Interviewer: A tyrosine sits amid the site on this target, a sigma-70 family RNA polymerase sigma factor from Myxococcia.

The target reads: MPVSNTMGWPDQKAAGQPIEEESPIDDEALVESLRSGDPGAPARFFDAYGRYVERLLLRVLGRDPDLEDLLHDVFAEALGNIEQLRDPTRLKGWLTRMTVFIARGMLRRRRRHGWLAFVPDEKLPSMPSPSTPPEARDLLNRVFAVLQRLRPNHRIAFSLRYIEGMTLPEAAEASGVSLATFKRWLKASNRAFMSSAQRIDRALYEELLNTPRWGSLS

The starting minibinder reads: MEFDEFMKLAKELAEAVESGDEEKIREVAEEIKRKYNPEEINDGLLHFFLHYYRYRGSMSEIWSLL

Structure prediction before any mutation:
């Protein structure tokens, strides 16, 4: 499902202005314009960071029917709390932590209210395929099917480290926890991932387990 | 560890394996092992396989070279 700008902020270029070269976004200027109530600032904020937040949500959640709603929730929350950002140069990190926090909250709500969120028969991930050869491997879809079985903190830790590719300190900061705590979560998540893969996708599990170095991730 | 440099080298290794270029396989595998310790290699390979869908060989083949 592509994300469409028709559901986002309006964006029109001013008529009659010269065409200018694209410039990097100055986070300090953007934060100041948001704080001062510049009516064009929210659209510029979404233009600057919307694809980043969308990509981060996609890498944490995979294909998810609520992804567009969460994208808007992140920006609504960020706009409502922009005064709490003390150092404008930290805008991206602050937004990253907010994005992770909101995604984790959604995963926790699904787990608590669970049987509806656990309606099992997503057509794509659960049906055994016939012997049709894969024309393009979609390893990430199989990985996300396993990740759906993990506790929210484990899913977040695995996704930030291995799918988004953050360093351990970056992922800990994005998660709002100490490095030591994040390392414990990641270790537990690696074990939970392998245990779940064994149950629901034995081919994936065997590929990963049959490599001696993969088994040392715990 | 940032994965960007590892991804470049891992892609080169995977392409060499697919082409059967034994000298290139050895050269790239040695460079990876020189630059990274075993824990970093395990982290990097998991990340690589989650992002490089075009590799048609087995994950175990790449792991065995490193």
């Amino acid at each position: 499902m592509p994300v469409s700008n028709t559901m986002g902020w309006p964006d029109q270029k001013a008529a009659g202005q010269p065409i200018e070269e694209e410039s990097p976004i100055d986070d300090e200027a953007l934060v100041e314009s948001l704080r001062s109530g510049d009516p064009g600032a929210p659209a510029r904020f979404f233009d600057a960071y919307g694809r980043y937040v969308e990509r981060l949500l996609l890498r944490v959640l995979g294909r998810d029917p609520d992804l567009e709603d969460l994208l808007h929730d992140v920006f609504a929350e960020a706009l409502g709390n922009i005064e709490q950002l003390r150092d404008p140069t930290r805008l991206k990190g602050w937004l990253t932590r907010m994005t992770v926090f909101i995604a984790r909250g959604m995963l926790r709500r699904r787990r608590r209210h669970g049987w509806l969120a656990f309606v099992p028969d997503e057509k794509l991930p659960s049906m055994p395929s016939p012997s049709t050869p894969p024309e393009a491997r979609d390893l990430l879809n199989r990985v996300f099917a396993v990740l759906q079985r993990l506790r929210p903190n484990h899913r977040i830790a695995f996704s930030l480290r291995y799918i988004e590719g953050m360093t351990l300190p970056e992922a800990a900061e994005a998660s709002g926890v100490s490095l030591a705590t994040f390392k414990r979560w990641l270790k537990a998540s690696n074990r939970a991932f392998m245990s779940s893969a064994q149950r629901i996708d034995r081919a994936l599990y065997e590929e990963l387990l049959n490599t001696p170095r993969w088994g040392s991730l715990s | 560890m940032e994965f960007d440099e590892f991804m470049k080298l891992a892609k080169e290794l995977a392409e060499a394996v697919e082409s059967g270029d034994e000298e290139k396989i050895r050269e790239v595998a040695e460079e990876i092992k020189r630059k990274y310790n075993p824990e970093e290699i395990n982290d990097g390979l998991l990340h690589f396989f989650l992002h490089y869908y075009r590799y048609r060989g087995s994950m175990s083949e790449i792991w065995s070279l490193l």

What meets that tyrosine?

Designer: Binder Asp43, Leu46, His47 and Leu50, all on helix 3, contact target Tyr162. Every structure and binding effect here comes from computation, not measurement. Changes are always in the binder, their contact partners are in the target, and the reference is the best design so far.

Interviewer: Round one changes asparagine 42 to glutamine, leucine 46 to isoleucine and histidine 47 to tyrosine. Asn42 and His47 hydrogen-bond to the backbones of Arg213 and Tyr162 respectively; Leu46 rests against Phe158, Tyr162 and Trp214. Would this outcompete the start?

Designer: Yes, it is predicted to, and becomes the reference. The pose shifts: Gln42 makes only glancing contact, Ile46 keeps Tyr162 and Trp214, and Tyr47 covers Tyr162 and Gly165. Binder Phe49 gains Leu139, Leu204 and Glu207. Broader packing may explain it.

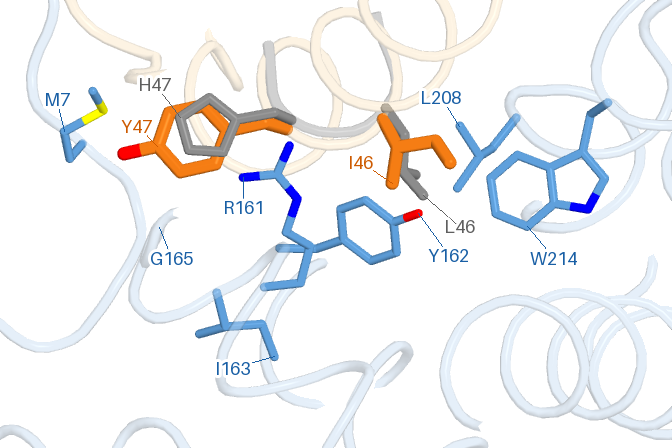
Leucine 46 to isoleucine and histidine 47 to tyrosine, old side chains gray and new orange, with target residues including Tyr162 and Trp214 blue. The close-ups each come from a single predicted structure, whose polar contacts are dashed; a bond that most other predictions lack is treated as absent in the text.

Interviewer: Does reverting tyrosine 47 to histidine, beside Tyr162 and Gly165, affect binding?

Designer: Yes, predicted binding weakens. Histidine regains its backbone hydrogen bond, so the larger ring's packing seems worth more.

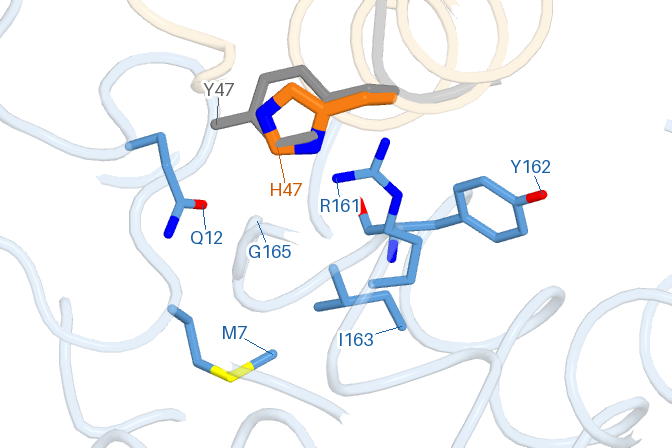
Tyrosine 47 to histidine, near target Tyr162 and Gly165.

Interviewer: Lysine 11 to threonine alters a helix 1 residue without lasting target contact. Does affinity improve?

Designer: No, predicted affinity drops sharply, with no reliable pose. Contacts don't explain it; threonine may suit the helix poorly.

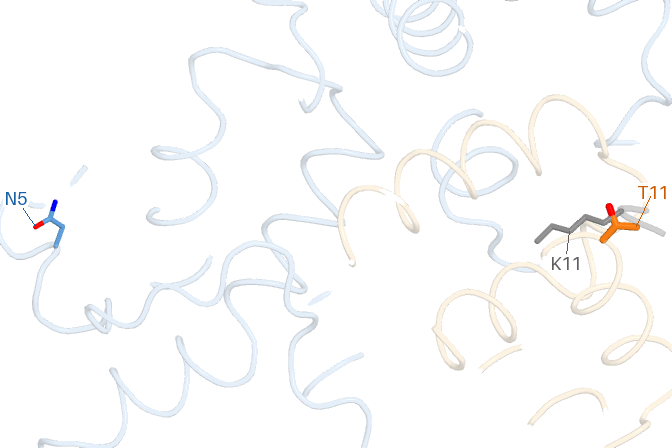
Lysine 11 to threonine, near target Asn5.

Interviewer: On helix 4, Trp63 leans on Thr211 and Arg213. Would tryptophan 63 to leucine beat the reference?

Designer: No, it is expected to lose. Leucine keeps only Thr211, perhaps being too small to span both.

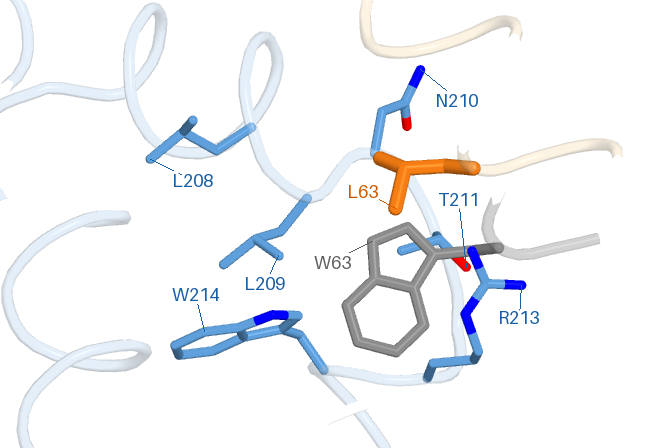
Tryptophan 63 to leucine, near target Thr211 and Arg213.

Interviewer: Met1 grazes Arg161 and Thr167, and Glu15 on helix 1 grazes Pro2 and Val3. Do methionine 1 to threonine and glutamate 15 to glycine do anything?

Designer: Yes, modelled binding weakens greatly, and the pose becomes uncertain. Glycine might loosen the helix, but neither change is isolated.

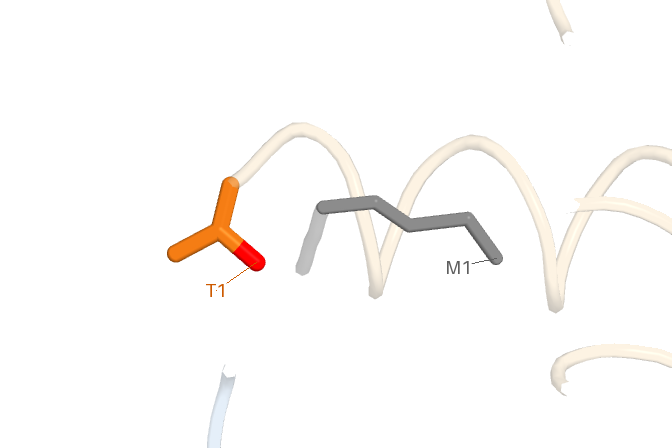
Methionine 1 to threonine, overlaid on the earlier pose.

Interviewer: Gln42 brushes Arg213 and Trp214, while terminal Leu66 bonds to Arg213 through its own backbone. Do glutamine 42 to leucine and leucine 66 to glutamate improve affinity?

Designer: No, computed affinity falls steeply. The binder sits differently, with Leu42 lacking stable contact and Glu66 salt-bridging Arg55. The new charge may favor a poorer placement.

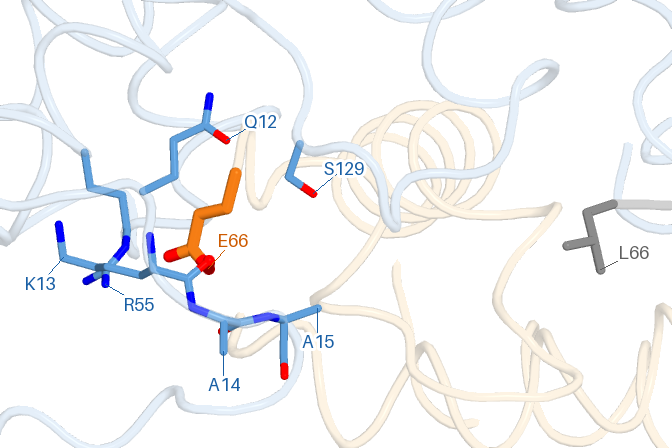
Leucine 66 to glutamate, near target Arg55, with the old binder overlaid on the new pose.

Interviewer: Ile46 touches Tyr162 and Trp214, and loop residue Arg54 touches Ser4. Would isoleucine 46 to leucine with arginine 54 to proline outcompete the reference?

Designer: No, it is predicted to lose badly, without a dependable pose. Proline could distort the loop, though leucine may contribute.

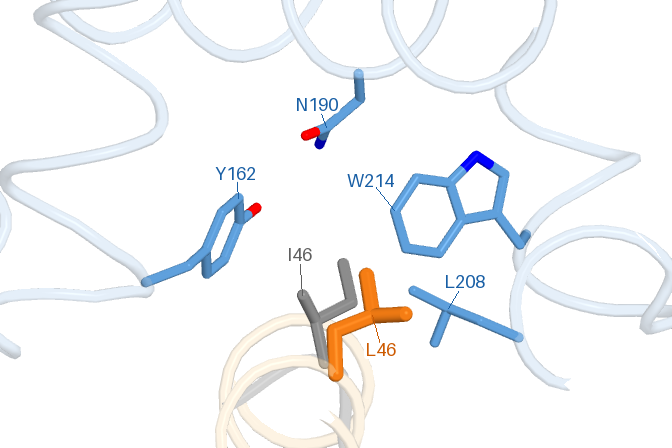
Isoleucine 46 to leucine, overlaid on the earlier pose near target Tyr162 and Trp214.

Interviewer: His51 on helix 3 contacts target Met7, Trp9 and Ile163 and bonds to the Tyr162 and Ile163 backbones; Trp63 meets Thr211 and Arg213. Do histidine 51 to valine and tryptophan 63 to glutamate affect binding?

Designer: Yes, predicted binding is far weaker, with no clear placement. Losing both histidine's hydrogen bonds and tryptophan's broad surface is a plausible cause.

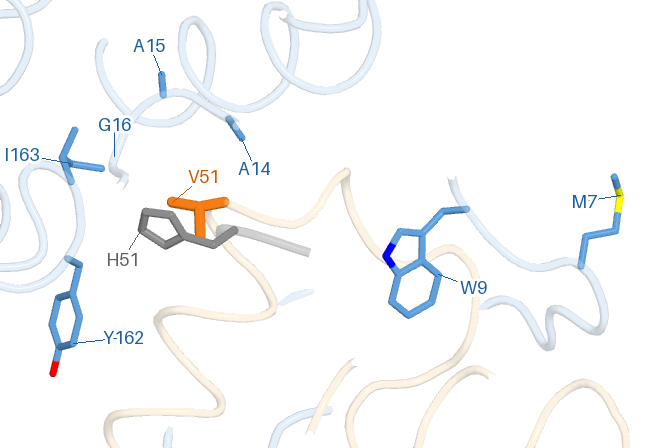
Histidine 51 to valine, near target Tyr162 and Ile163.

Interviewer: Take phenylalanine 3 to leucine, glutamine 42 to glutamate and tyrosine 52 to phenylalanine. Phe3 on helix 1 covers Arg161 and Gly165, Gln42 brushes Arg213 and Trp214, and loop residue Tyr52 grazes Asn5. Does affinity improve?

Designer: No, modelled affinity drops. Leu3 and Glu42 keep those partners, while Phe52 loses its own. The shifted pose costs binder Asp43, Phe49 and Leu50 some packing, which may be the reason.

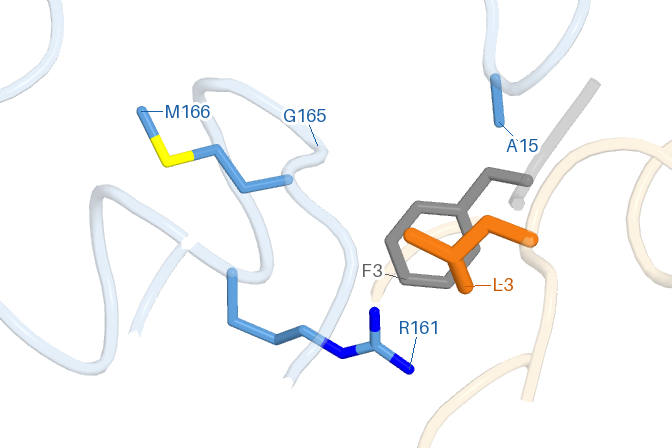
Phenylalanine 3 to leucine, near target Arg161 and Gly165.

Interviewer: Consider methionine 7 to glutamate, phenylalanine 49 to arginine and methionine 59 to serine. The methionines graze target Met7 and Glu207 respectively; Phe49 on helix 3 lies against Leu139, Leu204, Glu207 and Leu208. Would this beat the reference?

Designer: Probably not; they are predicted to be evenly matched, so the reference stays. Glu7 and Ser59 lack stable contacts. Arg49 keeps Glu207 and Leu208 and bonds to the Glu207 backbone, perhaps offsetting lost packing.

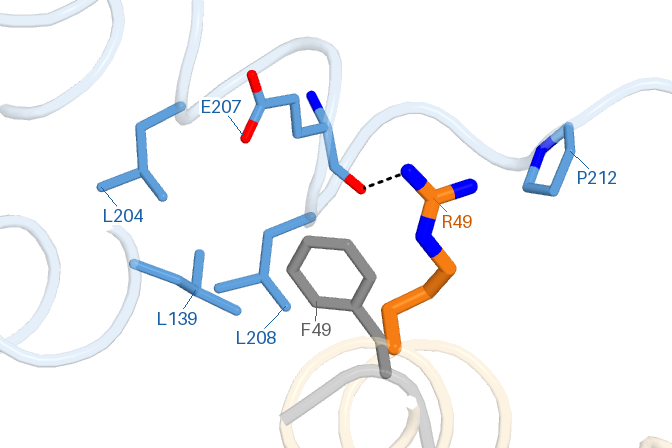
Phenylalanine 49 to arginine, near target Glu207 and Leu208.

Interviewer: Loop residue Tyr53 bonds to the Thr6 backbone and touches target Thr6, Met7, Pro133 and Ala136. Does tyrosine 53 to phenylalanine matter?

Designer: Yes, computed binding weakens greatly, leaving no trustworthy pose. Only the hydroxyl is removed, suggesting its hydrogen bond matters in this reference.

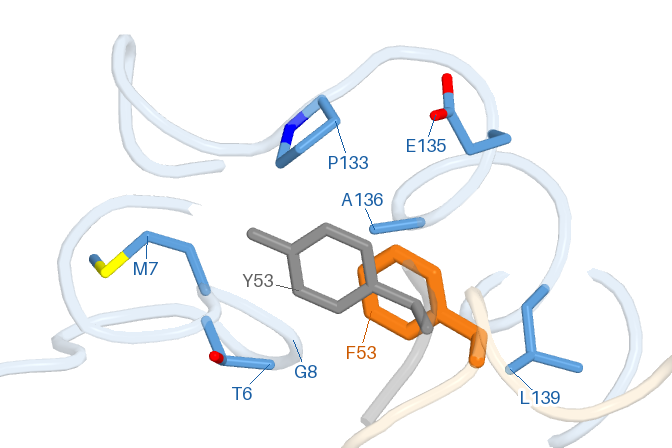
Tyrosine 53 to phenylalanine, near target Thr6 and Pro133.

Interviewer: Does phenylalanine 49 to tyrosine, against Leu139, Leu204, Glu207 and Leu208, improve affinity?

Designer: Yes, predicted affinity improves, making this the reference. Tyr49 hydrogen-bonds to Glu207 and contacts Leu208 and Trp214, apparently suiting a patch both greasy and polar. As the pose shifts, binder Arg56 gains Leu139 and a salt bridge to Glu207.

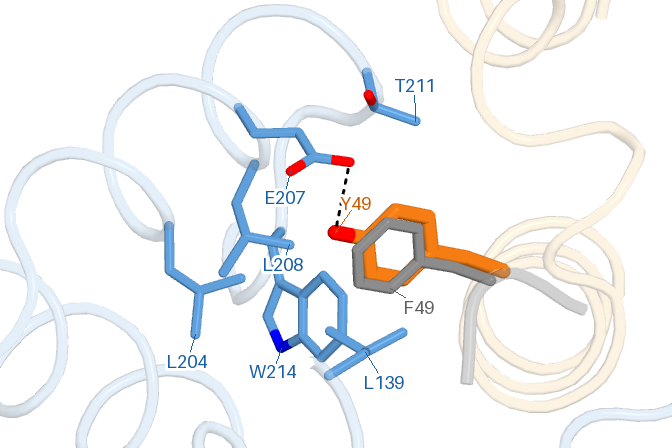
Phenylalanine 49 to tyrosine, near target Glu207 and Trp214.

Interviewer: Tyr52 now touches Thr6, and Ser60 on helix 4 bonds to the Asn210 backbone. Would tyrosine 52 to leucine with serine 60 to arginine win?

Designer: No, it is expected to lose heavily. Leu52 disengages, Arg60 touches Asn210 without that bond, and binder Arg56 loses its salt bridge. These losses probably add up.

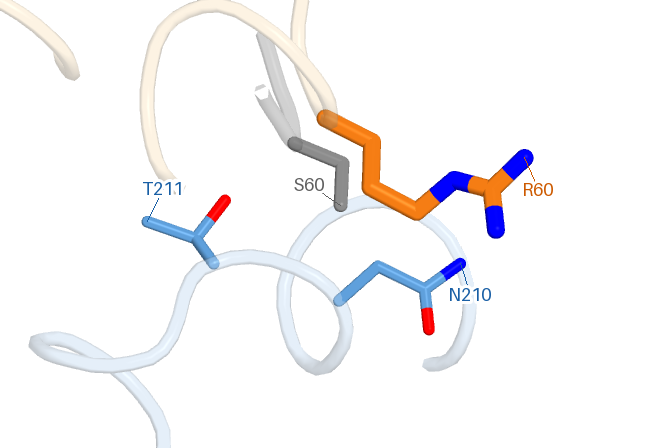
Serine 60 to arginine, near target Asn210 and Thr211.

Interviewer: Glu15 now has no regular partner, while His51 bonds to target Met7, Trp9, Tyr162 and Ile163. Do glutamate 15 to aspartate and histidine 51 to phenylalanine affect binding?

Designer: Yes, modelled binding is much weaker, and the pose is unresolved. Phenylalanine's ring cannot replace histidine's hydrogen bonds, though aspartate might also unsettle helix 1.

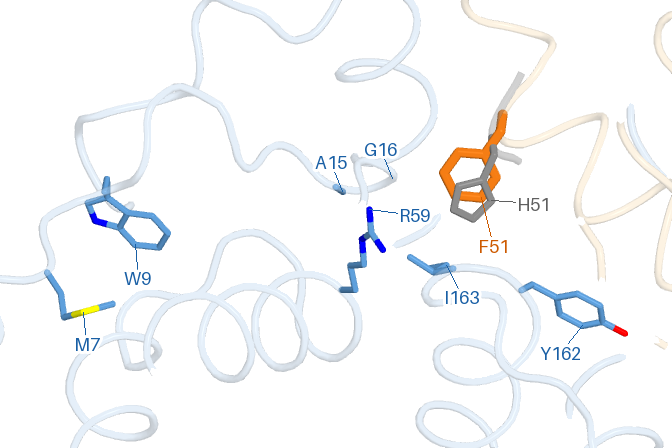
Histidine 51 to phenylalanine, near target Trp9, Tyr162 and Ile163.

Interviewer: Met1's backbone bonds to Arg161, and His51 holds that same network. Do methionine 1 to tryptophan and histidine 51 to valine improve affinity?

Designer: No, predicted affinity plunges. In a different pose, Trp1 reaches Ser131 and Pro133, and Val51 skims Leu139 and Thr211. Losing histidine may remove an anchor.

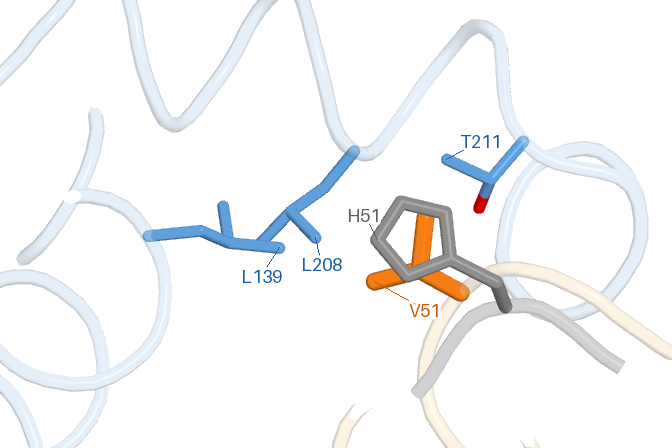
Histidine 51 to valine, near target Leu139 and Thr211, with the old binder overlaid on the new pose.

Interviewer: Would isoleucine 46 to leucine alone, against Tyr162 and Trp214, outcompete the reference?

Designer: No, it is predicted to lose by a wide margin. Leucine adds Phe158, but binder Tyr49 trades Trp214 for Leu204, and binder Met59 loses Thr211. Isoleucine's branching may let its neighbors fit better.

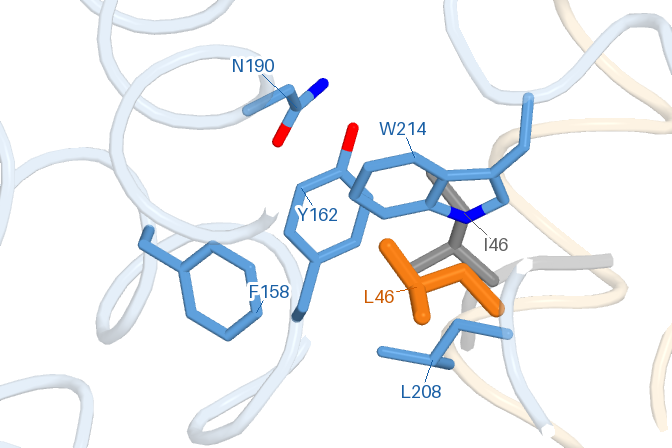
Isoleucine 46 to leucine, near target Phe158, Tyr162 and Trp214.

Interviewer: Tyr47 lies against Ala15, Tyr162 and Gly165. Does tyrosine 47 to glutamine do anything?

Designer: Yes, computed binding weakens severely, with no convincing pose. Like histidine, glutamine probably offers too little flat surface.

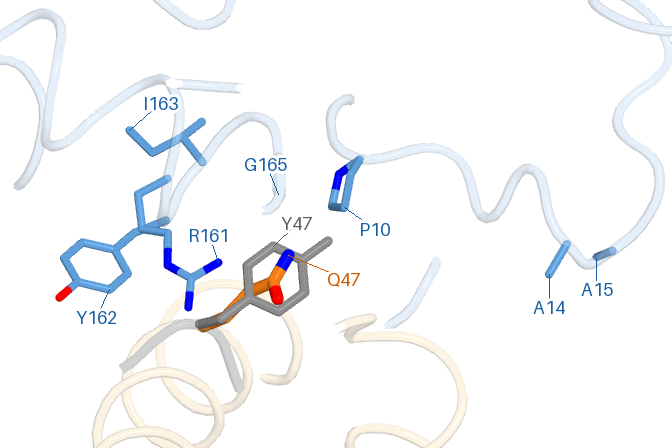
Tyrosine 47 to glutamine, near target Ala15, Tyr162 and Gly165.

Interviewer: Glycine 57 to proline and glutamate 61 to lysine alter helix 4 residues without lasting target contacts. Does affinity improve?

Designer: Yes, predicted affinity improves, and both carry forward. Neither gains a partner, though binder Tyr49 picks up Leu139 and binder His51 loses its Trp9 packing. Contacts don't readily explain the gain; proline might stiffen the start of the helix.

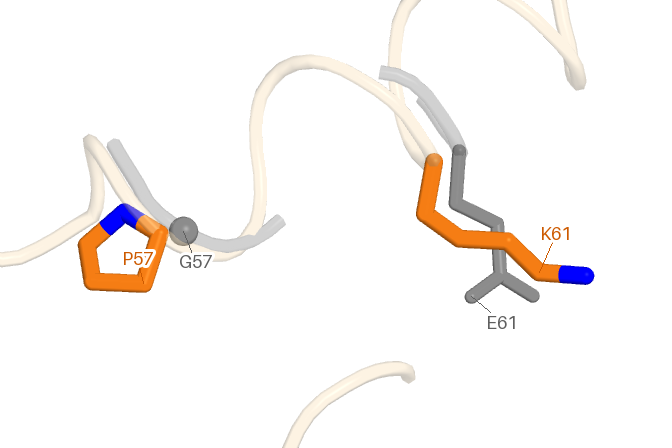
Glycine 57 to proline and glutamate 61 to lysine, with no target residue close enough to draw.

Interviewer: Which design comes out best overall?

Designer: That one, predicted to bind far better than the start: MEFDEFMKLAKELAEAVESGDEEKIREVAEEIKRKYNPEEIQDGLIYFYLHYYRYRPSMSKIWSLL

It carries Gln42, Ile46, Tyr47, Tyr49, Pro57 and Lys61.

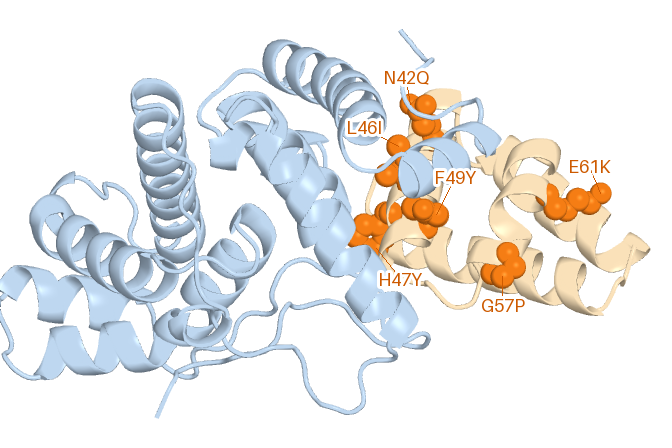
The final complex, target pale blue and binder pale orange, with side chains that differ from the start as orange spheres.

Interviewer: What does this target want from a binder?

Designer: The predictions favor a helix fitted closely around target Tyr162 and Trp214. Single changes support isoleucine's shape at binder position 46, tyrosine's broad ring at 47, a ring with a hydroxyl at 49 and 53, and tryptophan's bulk at 63.

They also appear to favor binder His51, bonding to the target backbone, although it is never changed alone. Binder Asp43 and Arg56 supply salt bridges to target Arg161 and Glu207, but neither is varied.

They disfavor leucine at 46, smaller side chains at 47 or 63, and removing the hydroxyl at 53. Positions away from the interface deserve care too, as threonine at 11 is predicted to be very costly.